Engineer: The site on this Pseudomonas DUF3892 domain-containing protein mixes two tryptophans with a lysine, backbone groups and a polar helix face. How does an antibody cover greasy rings while satisfying the polar atoms beside them?

The target sequence is: MADVAVTCVTKPNVNSAHEHITHLGNPTAGWKWTREQVIQSIDAKSNTFYVQDPASGKKAYIGVVRENGKAAYLRTYADGQWNNNLLSLNQCPLG

The starting Fv is: VH: QVQLVQSGAEVKKPGASVKVSCKASGYTFTNYKMHWVRQAPGQGLEWIGYIKPKNGDTYYNQKFKNRVTMTRDTSTSTAYMELSRLRSEDTAVYYCARYIDLWLDEDSLNAIWGQGTTLTVSS VL: DIQMTQSPSSLSASVGDRVTITCKASQSLNSDEPNEINWYQQKPGKAPKLLIYAVAFLYSGVPSRFSGSGSGTDFTLTISPVQAEDFATYYCQQLNDLPYTFGAGTKLELK

Structure prediction before any mutation:
């Protein structure tokens, strides 16, 4: 299972919540996927995805949040708790 | 709509060279690598290398490094592969291909193969 | 170079069967990028046709009876149920490490 660093997200603006992240990627590694593709990869156990926490240096893994009546979305977690490390990432470059 | 059209069949003698063309249409040629793959009769697929059309950067499978040259002409959206010092073992169908790019943009999800160019190397 | 060992080399199936084809990489496809395994179908005299990309993603226009899975060194293509038009040769290719190597192919024949 590849353990993949995420270093950028696409969202409408800097204040957008997790539900509005549409893409995740890593420009240095040359990939950018839709949220749905990342969800599918996690569900199939093809890859794991993480954000490196700048404060601790630890990996915060990305999980799928599923709530009745809502589209699934992605969020990081560490030590059994959801956190906001995805929201701190830079926007993915266009093109 | 999106397509890769290759040059026609070639018959060559050992020691000669061949240059196969691959004309792209329906997408932005410079945004995507062009791969070259061959298949000898009755055999599997063998990856030869790629070219990045934007800047001309190439990577060649080491098996072919001293005999293959890949180029492109961005004004005609055409990629070229030249194979020199031909041997009978080079008899194969040669394909150009554009792969799915993991960097998603509006055009990245098109995978296209050319129709193939048959090369026969015989004395 | 990463070798992709594809098995079986050939198999026979009936329409309606579930078929699994495997590719094994000679070393882990571990990197900071996602695993990238493509699966292709090829019929005689035709160019290969992409079925599955990036291990598990179904290419546009490909029927959902095709699926891919795997990680690390072991990757599979599953066809369920097999249809008459599925008789062909199937190839995997890894795109994580240069050179981008193919498996040797699996010929699927009608029983």
């Amino acid at each position: 299972m590849a353990d993949v660093a995420v270093t950028c997200v696409t969202k409408p603006n800097v204040n957008s919540a997790h539900e509005h992240i549409t893409h995740l990627g890593n420009p240095t590694a040359g990939w950018k996927w839709t949220r749905e593709q990342v969800i599918q990869s996690i569900d199939a156990k093809s890859n794991t995805f993480y954000v490196q926490d700048p404060a601790s240096g630890k990996k915060a893994y990305i999980g799928v949040v599923r709530e009745n009546g809502k589209a699934a979305y992605l969020r990081t977690y560490a030590d059994g708790q959801w956190n906001n490390n995805l929201l701190s990432l830079n926007q993915c470059p266009l093109g | 709509q999106v397509q890769l059209v290759q040059s026609g069949a070639e018959v060559k003698k050992p020691g000669a060279s061949v240059k196969v063309s691959c004309k792209a249409s329906g997408y932005t040629f410079t945004n995507y690598k062009m791969h070259w793959v061959r298949q000898a009769p009755g055999q599997g697929l063998e990856w030869i290398g790629y070219i990045k059309p934007k800047n001309g950067d190439t990577y060649y499978n080491q098996k072919f490094k001293n005999r293959v040259t890949m180029t492109r002409d961005t004004s005609t959206s055409t990629a070229y592969m030249e194979l020199s010092r031909l041997r009978s073992e080079d008899t194969a169908v040669y394909y150009c291909a554009r792969y799915i790019d993991l960097w998603l943009d509006e055009d990245s999800l098109n995978a296209i193969w050319g129709q193939g160019t048959t090369l026969t190397v015989s004395s | 170079d990463i070798q992709m060992t594809q098995s079986p080399s050939s198999l026979s199936a009936s329409v309606g069967d579930r078929v699994t084809i495997t590719c094994k990489a000679s070393q882990s496809l571990n990197s900071d990028e996602p695993n990238e395994i493509n699966w292709y179908q090829q019929k005689p005299g035709k160019a290969p046709k992409l079925l599955i990309y990036a291990v598990a993603f179904l290419y546009s226009g490909v029927p959902s009876r095709f699926s891919g899975s795997g990680s690390g060194t072991d990757f599979t293509l599953t066809i369920s149920p097999v249809q008459a038009e599925d008789f062909a040769t199937y190839y995997c290719q890894q795109l994580n490490d240069l050179p981008y190597t193919f498996g040797a192919g699996t010929k699927l024949e009608l029983k």

Analyst: Structures and binding changes here are all computed, not measured. Binder residues carry HC or LC for heavy or light chain, target residues have no prefix, and numbering is sequential along each chain.

Initially, HC L102, HC W103 and HC L104 lie along the target strand containing W31, K32 and W33. LC P34 touches both tryptophans, and LC F57 reaches from W33 to the helix.

Engineer: What does HC W103→Q do in CDR-H3?

Analyst: The variant ranks lower, so the starting design remains our template. The tryptophan contacts P27, G30, W31, K32, P93 and G95, whereas the glutamine variant cannot be placed reliably. A small amide probably cannot replace that broad ring.

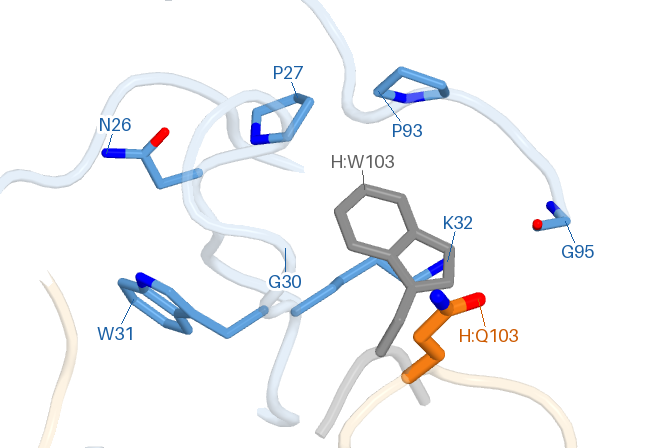
HC W103→Q is overlaid on the template's pose, old side chain gray and new orange, with target residues including P27, W31 and K32 in blue. These views use one predicted model apiece and draw its polar contacts as dashes; only those that persist from model to model count as bonds in the text.

Engineer: And LC E33→L, in CDR-L1?

Analyst: The modelled interaction gets much stronger, and this becomes the template. Glutamate only grazes A2, V4, A29 and W31, while leucine settles against A29 and W31, a nonpolar patch that likely prefers hydrocarbon to charge. Elsewhere, LC S31 gains contact with A2, and LC N35 and LC V55 with S46, although hydrogen bonds from LC Y53 to Q37 and one from HC L104 to K32 disappear.

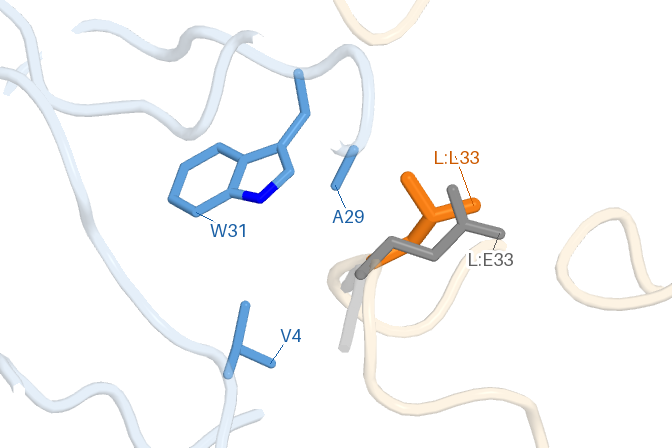
LC E33→L is shown with target V4, A29 and W31.

Engineer: How about its neighbour, LC D32→T?

Analyst: It scores below the template. Both side chains merely brush V4, A29 and W31, but LC S31 loses its contact with A2. Aspartate may help shape the loop.

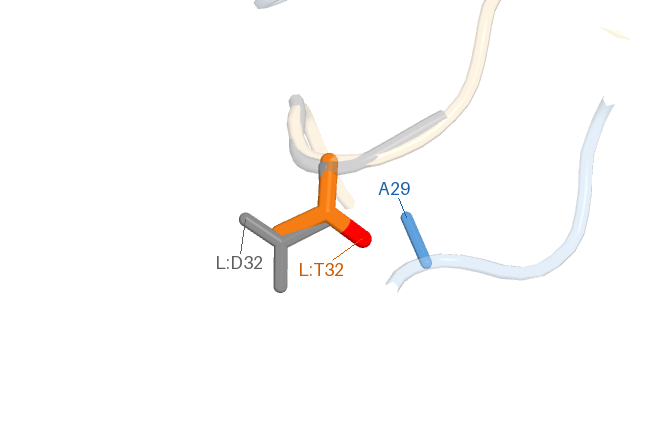
LC D32→T appears beside target A29.

Engineer: What happens with LC V55→Q in CDR-L2?

Analyst: That comes out behind in the prediction, so valine stays. Either residue rests on S46, and the contacts do not explain the difference.

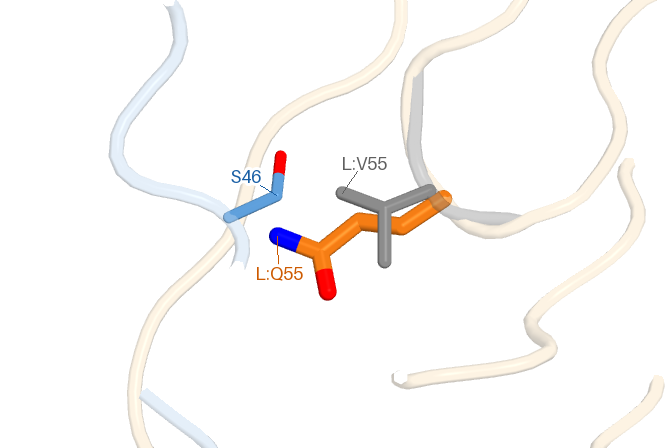
LC V55→Q is drawn with target S46.

Engineer: Suppose HC W103→Q is paired with LC P34→Q in CDR-L1?

Analyst: The pair ranks far lower, with no dependable pose. It removes both the broad tryptophan ring and the proline that sits against V4, W31 and W33. Losing nonpolar surface from two loops is a plausible cause, though their shares cannot be separated.

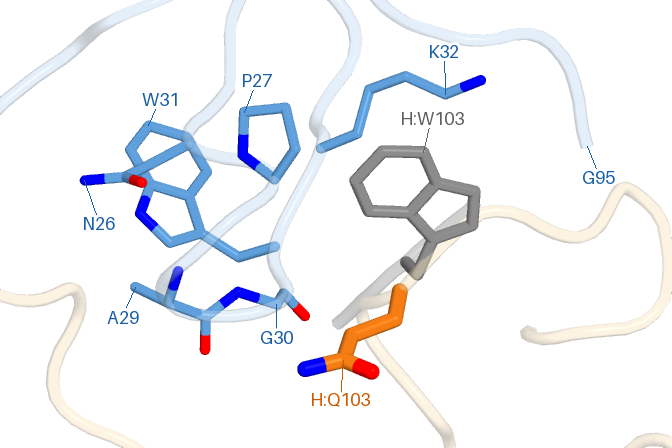
HC W103→Q from this variant is overlaid on the template's pose near target P27, W31 and K32.

Engineer: What about HC L104→F in CDR-H3?

Analyst: It is predicted to be helpful and joins the template. Leucine touches K32, W33 and T34; phenylalanine keeps the backbone hydrogen bond with K32 but leans only on T34. The flat ring may fit this strand better, though the contacts alone do not account for the gain.

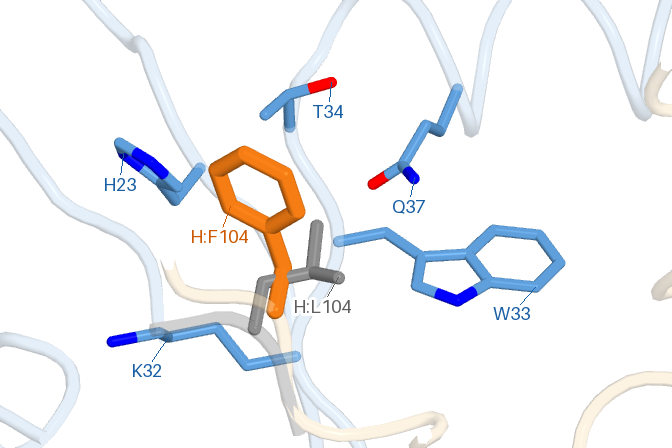
HC L104→F is shown among target H23, K32, W33, T34 and Q37.

Engineer: How does LC D32→W fare?

Analyst: The modelled interaction gets weaker. In the current template, the aspartate's backbone hydrogen-bonds to W31. Tryptophan trades that for contact with A29, again suggesting that aspartate supports a useful loop shape.

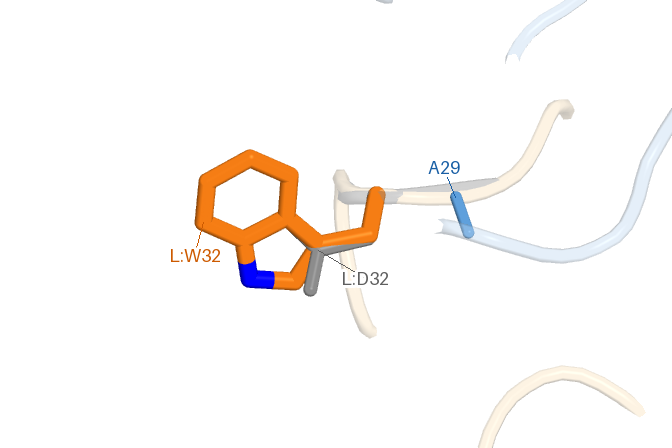
LC D32→W appears next to target A29.

Engineer: And LC A54→W with LC F57→N, both in CDR-L2?

Analyst: Together they score far below the template. Tryptophan keeps alanine's contact with W33 and adds Q37, but asparagine only skims Q37 and Q40, where phenylalanine covers both plus W33 and S41. LC D32 and LC L33 also lose their contacts with W31. Crowding, the missing phenyl ring or both could be responsible.

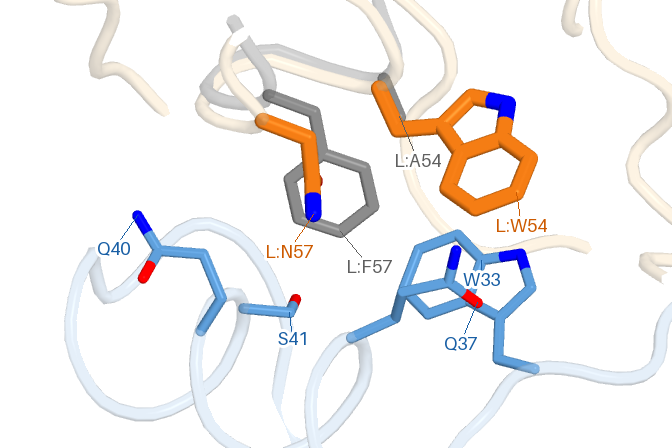
LC A54→W and LC F57→N are drawn with target W33, Q37, Q40 and S41.

Engineer: Where does LC P34→L land?

Analyst: Far behind in the prediction. Leucine retains proline's contacts with V4, W31 and W33 and adds N47 and F49, yet LC D32 loses its hydrogen bond to W31 and LC L33 comes off that ring. Proline's rigid backbone probably positions its neighbours, which seems to matter more than extra reach.

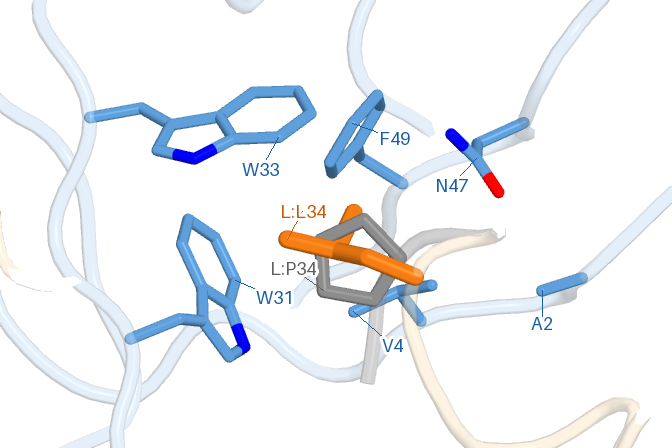
LC P34→L is shown with target residues including V4, W31, W33 and F49.

Engineer: What is the effect of LC L33→D?

Analyst: It is predicted to be very harmful. Leucine's fit against A29 and W31 gives way to glancing contact, and the LC D32 hydrogen bond goes too. A new salt bridge between HC D105 and K32 does not make up the loss. Like glutamate, aspartate appears poorly suited to this nonpolar patch.

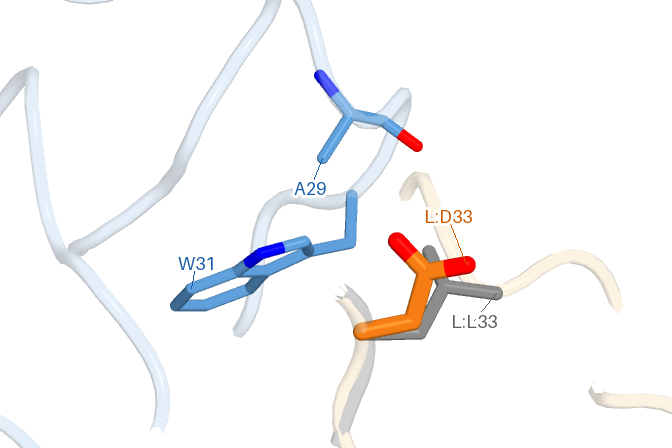
LC L33→D appears with target A29 and W31.

Engineer: Take HC W103→S together with LC L33→Y.

Analyst: That variant ranks lower. Serine scarcely reaches K32, giving up tryptophan's wide footprint, while tyrosine touches W31 but not A29. HC L102 loses W31 and HC F104 loses its backbone bond with K32, though LC P34 gains F49. This suggests a loosened CDR-H3, but neither mutation is isolated.

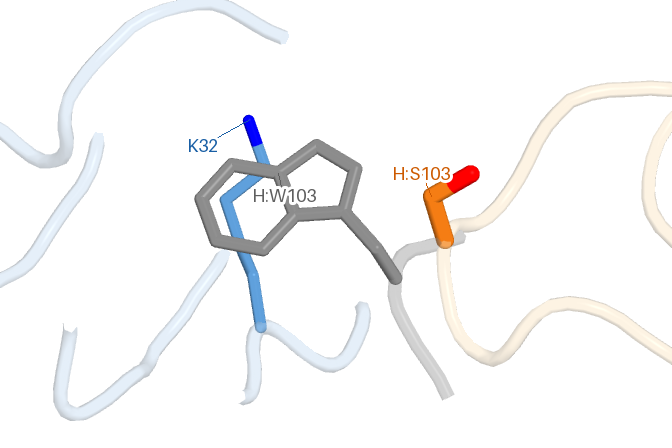
HC W103→S is shown near target K32, with the old binder overlaid on the new pose.

Engineer: How do HC F104→Y and LC F57→I do together?

Analyst: They score below the template. Tyrosine preserves the K32 backbone bond and T34 contact and adds H23. Isoleucine keeps Q37 and Q40 but loses W33 and S41. That reduced coverage may be the cost, although the pairing leaves it uncertain.

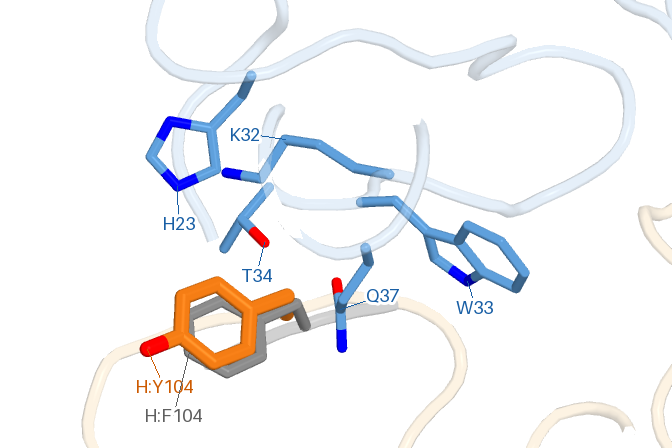
HC F104→Y is drawn with target H23, K32, W33, T34 and Q37.

Engineer: What about LC N35→S in CDR-L1?

Analyst: It is predicted to be harmless, ranking about level, and the template keeps asparagine. Both residues hydrogen-bond to N47 through their backbone. Serine replaces asparagine's bond to the S46 backbone with a second to N47, apparently an even exchange.

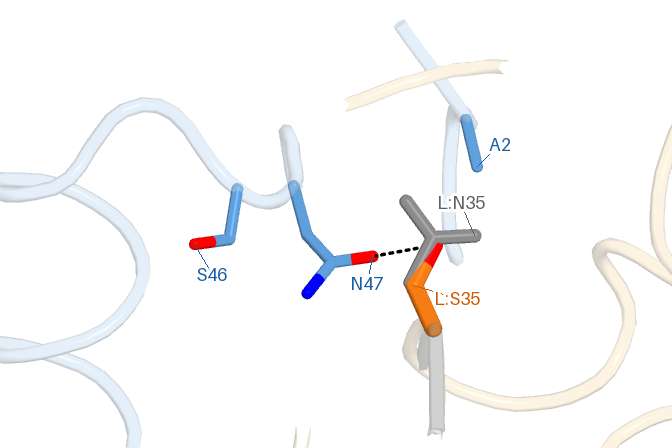
LC N35→S appears beside target A2, S46 and N47.

Engineer: And HC F104→Y with HC D105→T, adjacent in CDR-H3?

Analyst: This pair comes out ahead in the prediction, and both enter the template. Tyrosine makes the same K32 backbone bond and T34 contact as phenylalanine. Aspartate has no consistent target partner, and threonine only grazes G95. These contacts leave the gain unexplained, and neither mutation can take the credit alone.

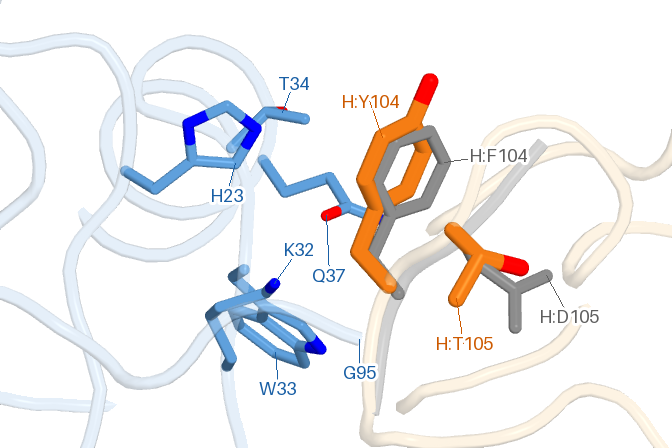
HC F104→Y and HC D105→T are shown with target residues including K32, T34 and G95.

Engineer: How does LC L33→F compare?

Analyst: It scores about the same, so leucine stays. Phenylalanine holds W31 but gives up A29, while LC P34 picks up F49. Either hydrophobic side chain seems to serve here.

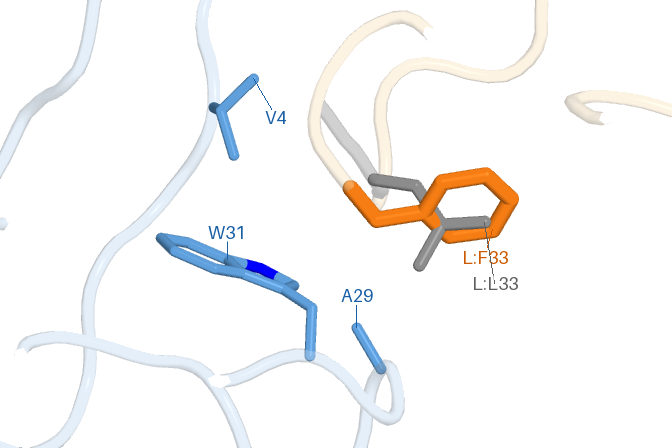
LC L33→F is drawn with target V4, A29 and W31.

Engineer: Which design ranks highest overall?

Analyst: The one carrying LC E33→L, HC L104→Y and HC D105→T, which is far ahead of the start in the prediction.

Its sequence is: VH: QVQLVQSGAEVKKPGASVKVSCKASGYTFTNYKMHWVRQAPGQGLEWIGYIKPKNGDTYYNQKFKNRVTMTRDTSTSTAYMELSRLRSEDTAVYYCARYIDLWYTEDSLNAIWGQGTTLTVSS VL: DIQMTQSPSSLSASVGDRVTITCKASQSLNSDLPNEINWYQQKPGKAPKLLIYAVAFLYSGVPSRFSGSGSGTDFTLTISPVQAEDFATYYCQQLNDLPYTFGAGTKLELK

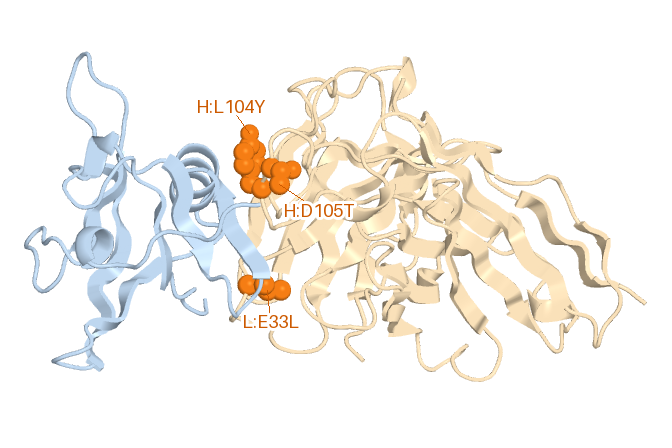
The whole final complex shows the target in pale blue and the binder in pale orange, with side chains that differ from the start as orange spheres.

Engineer: So what does this target want from a binder?

Analyst: The predictions favor nonpolar cover around W31 and W33, with backbone hydrogen bonds to K32 between them. HC L102 and HC Y104 supply those bonds, and HC W103 spreads a large ring across the neighbouring surface. An aromatic residue suits HC position 104, with tyrosine ranking best alongside HC T105.

On the light chain, they favor leucine or phenylalanine at LC position 33, flanked by LC D32 and rigid LC P34. LC position 35 accepts asparagine or serine for hydrogen bonding to the target loop. Near the helix, the preferred combination is small LC A54, LC V55 and aromatic LC F57.

They argue against acidic residues at LC position 33, small polar replacements for HC W103, and swapping LC P34 for a longer side chain that adds contacts while its neighbours lose theirs.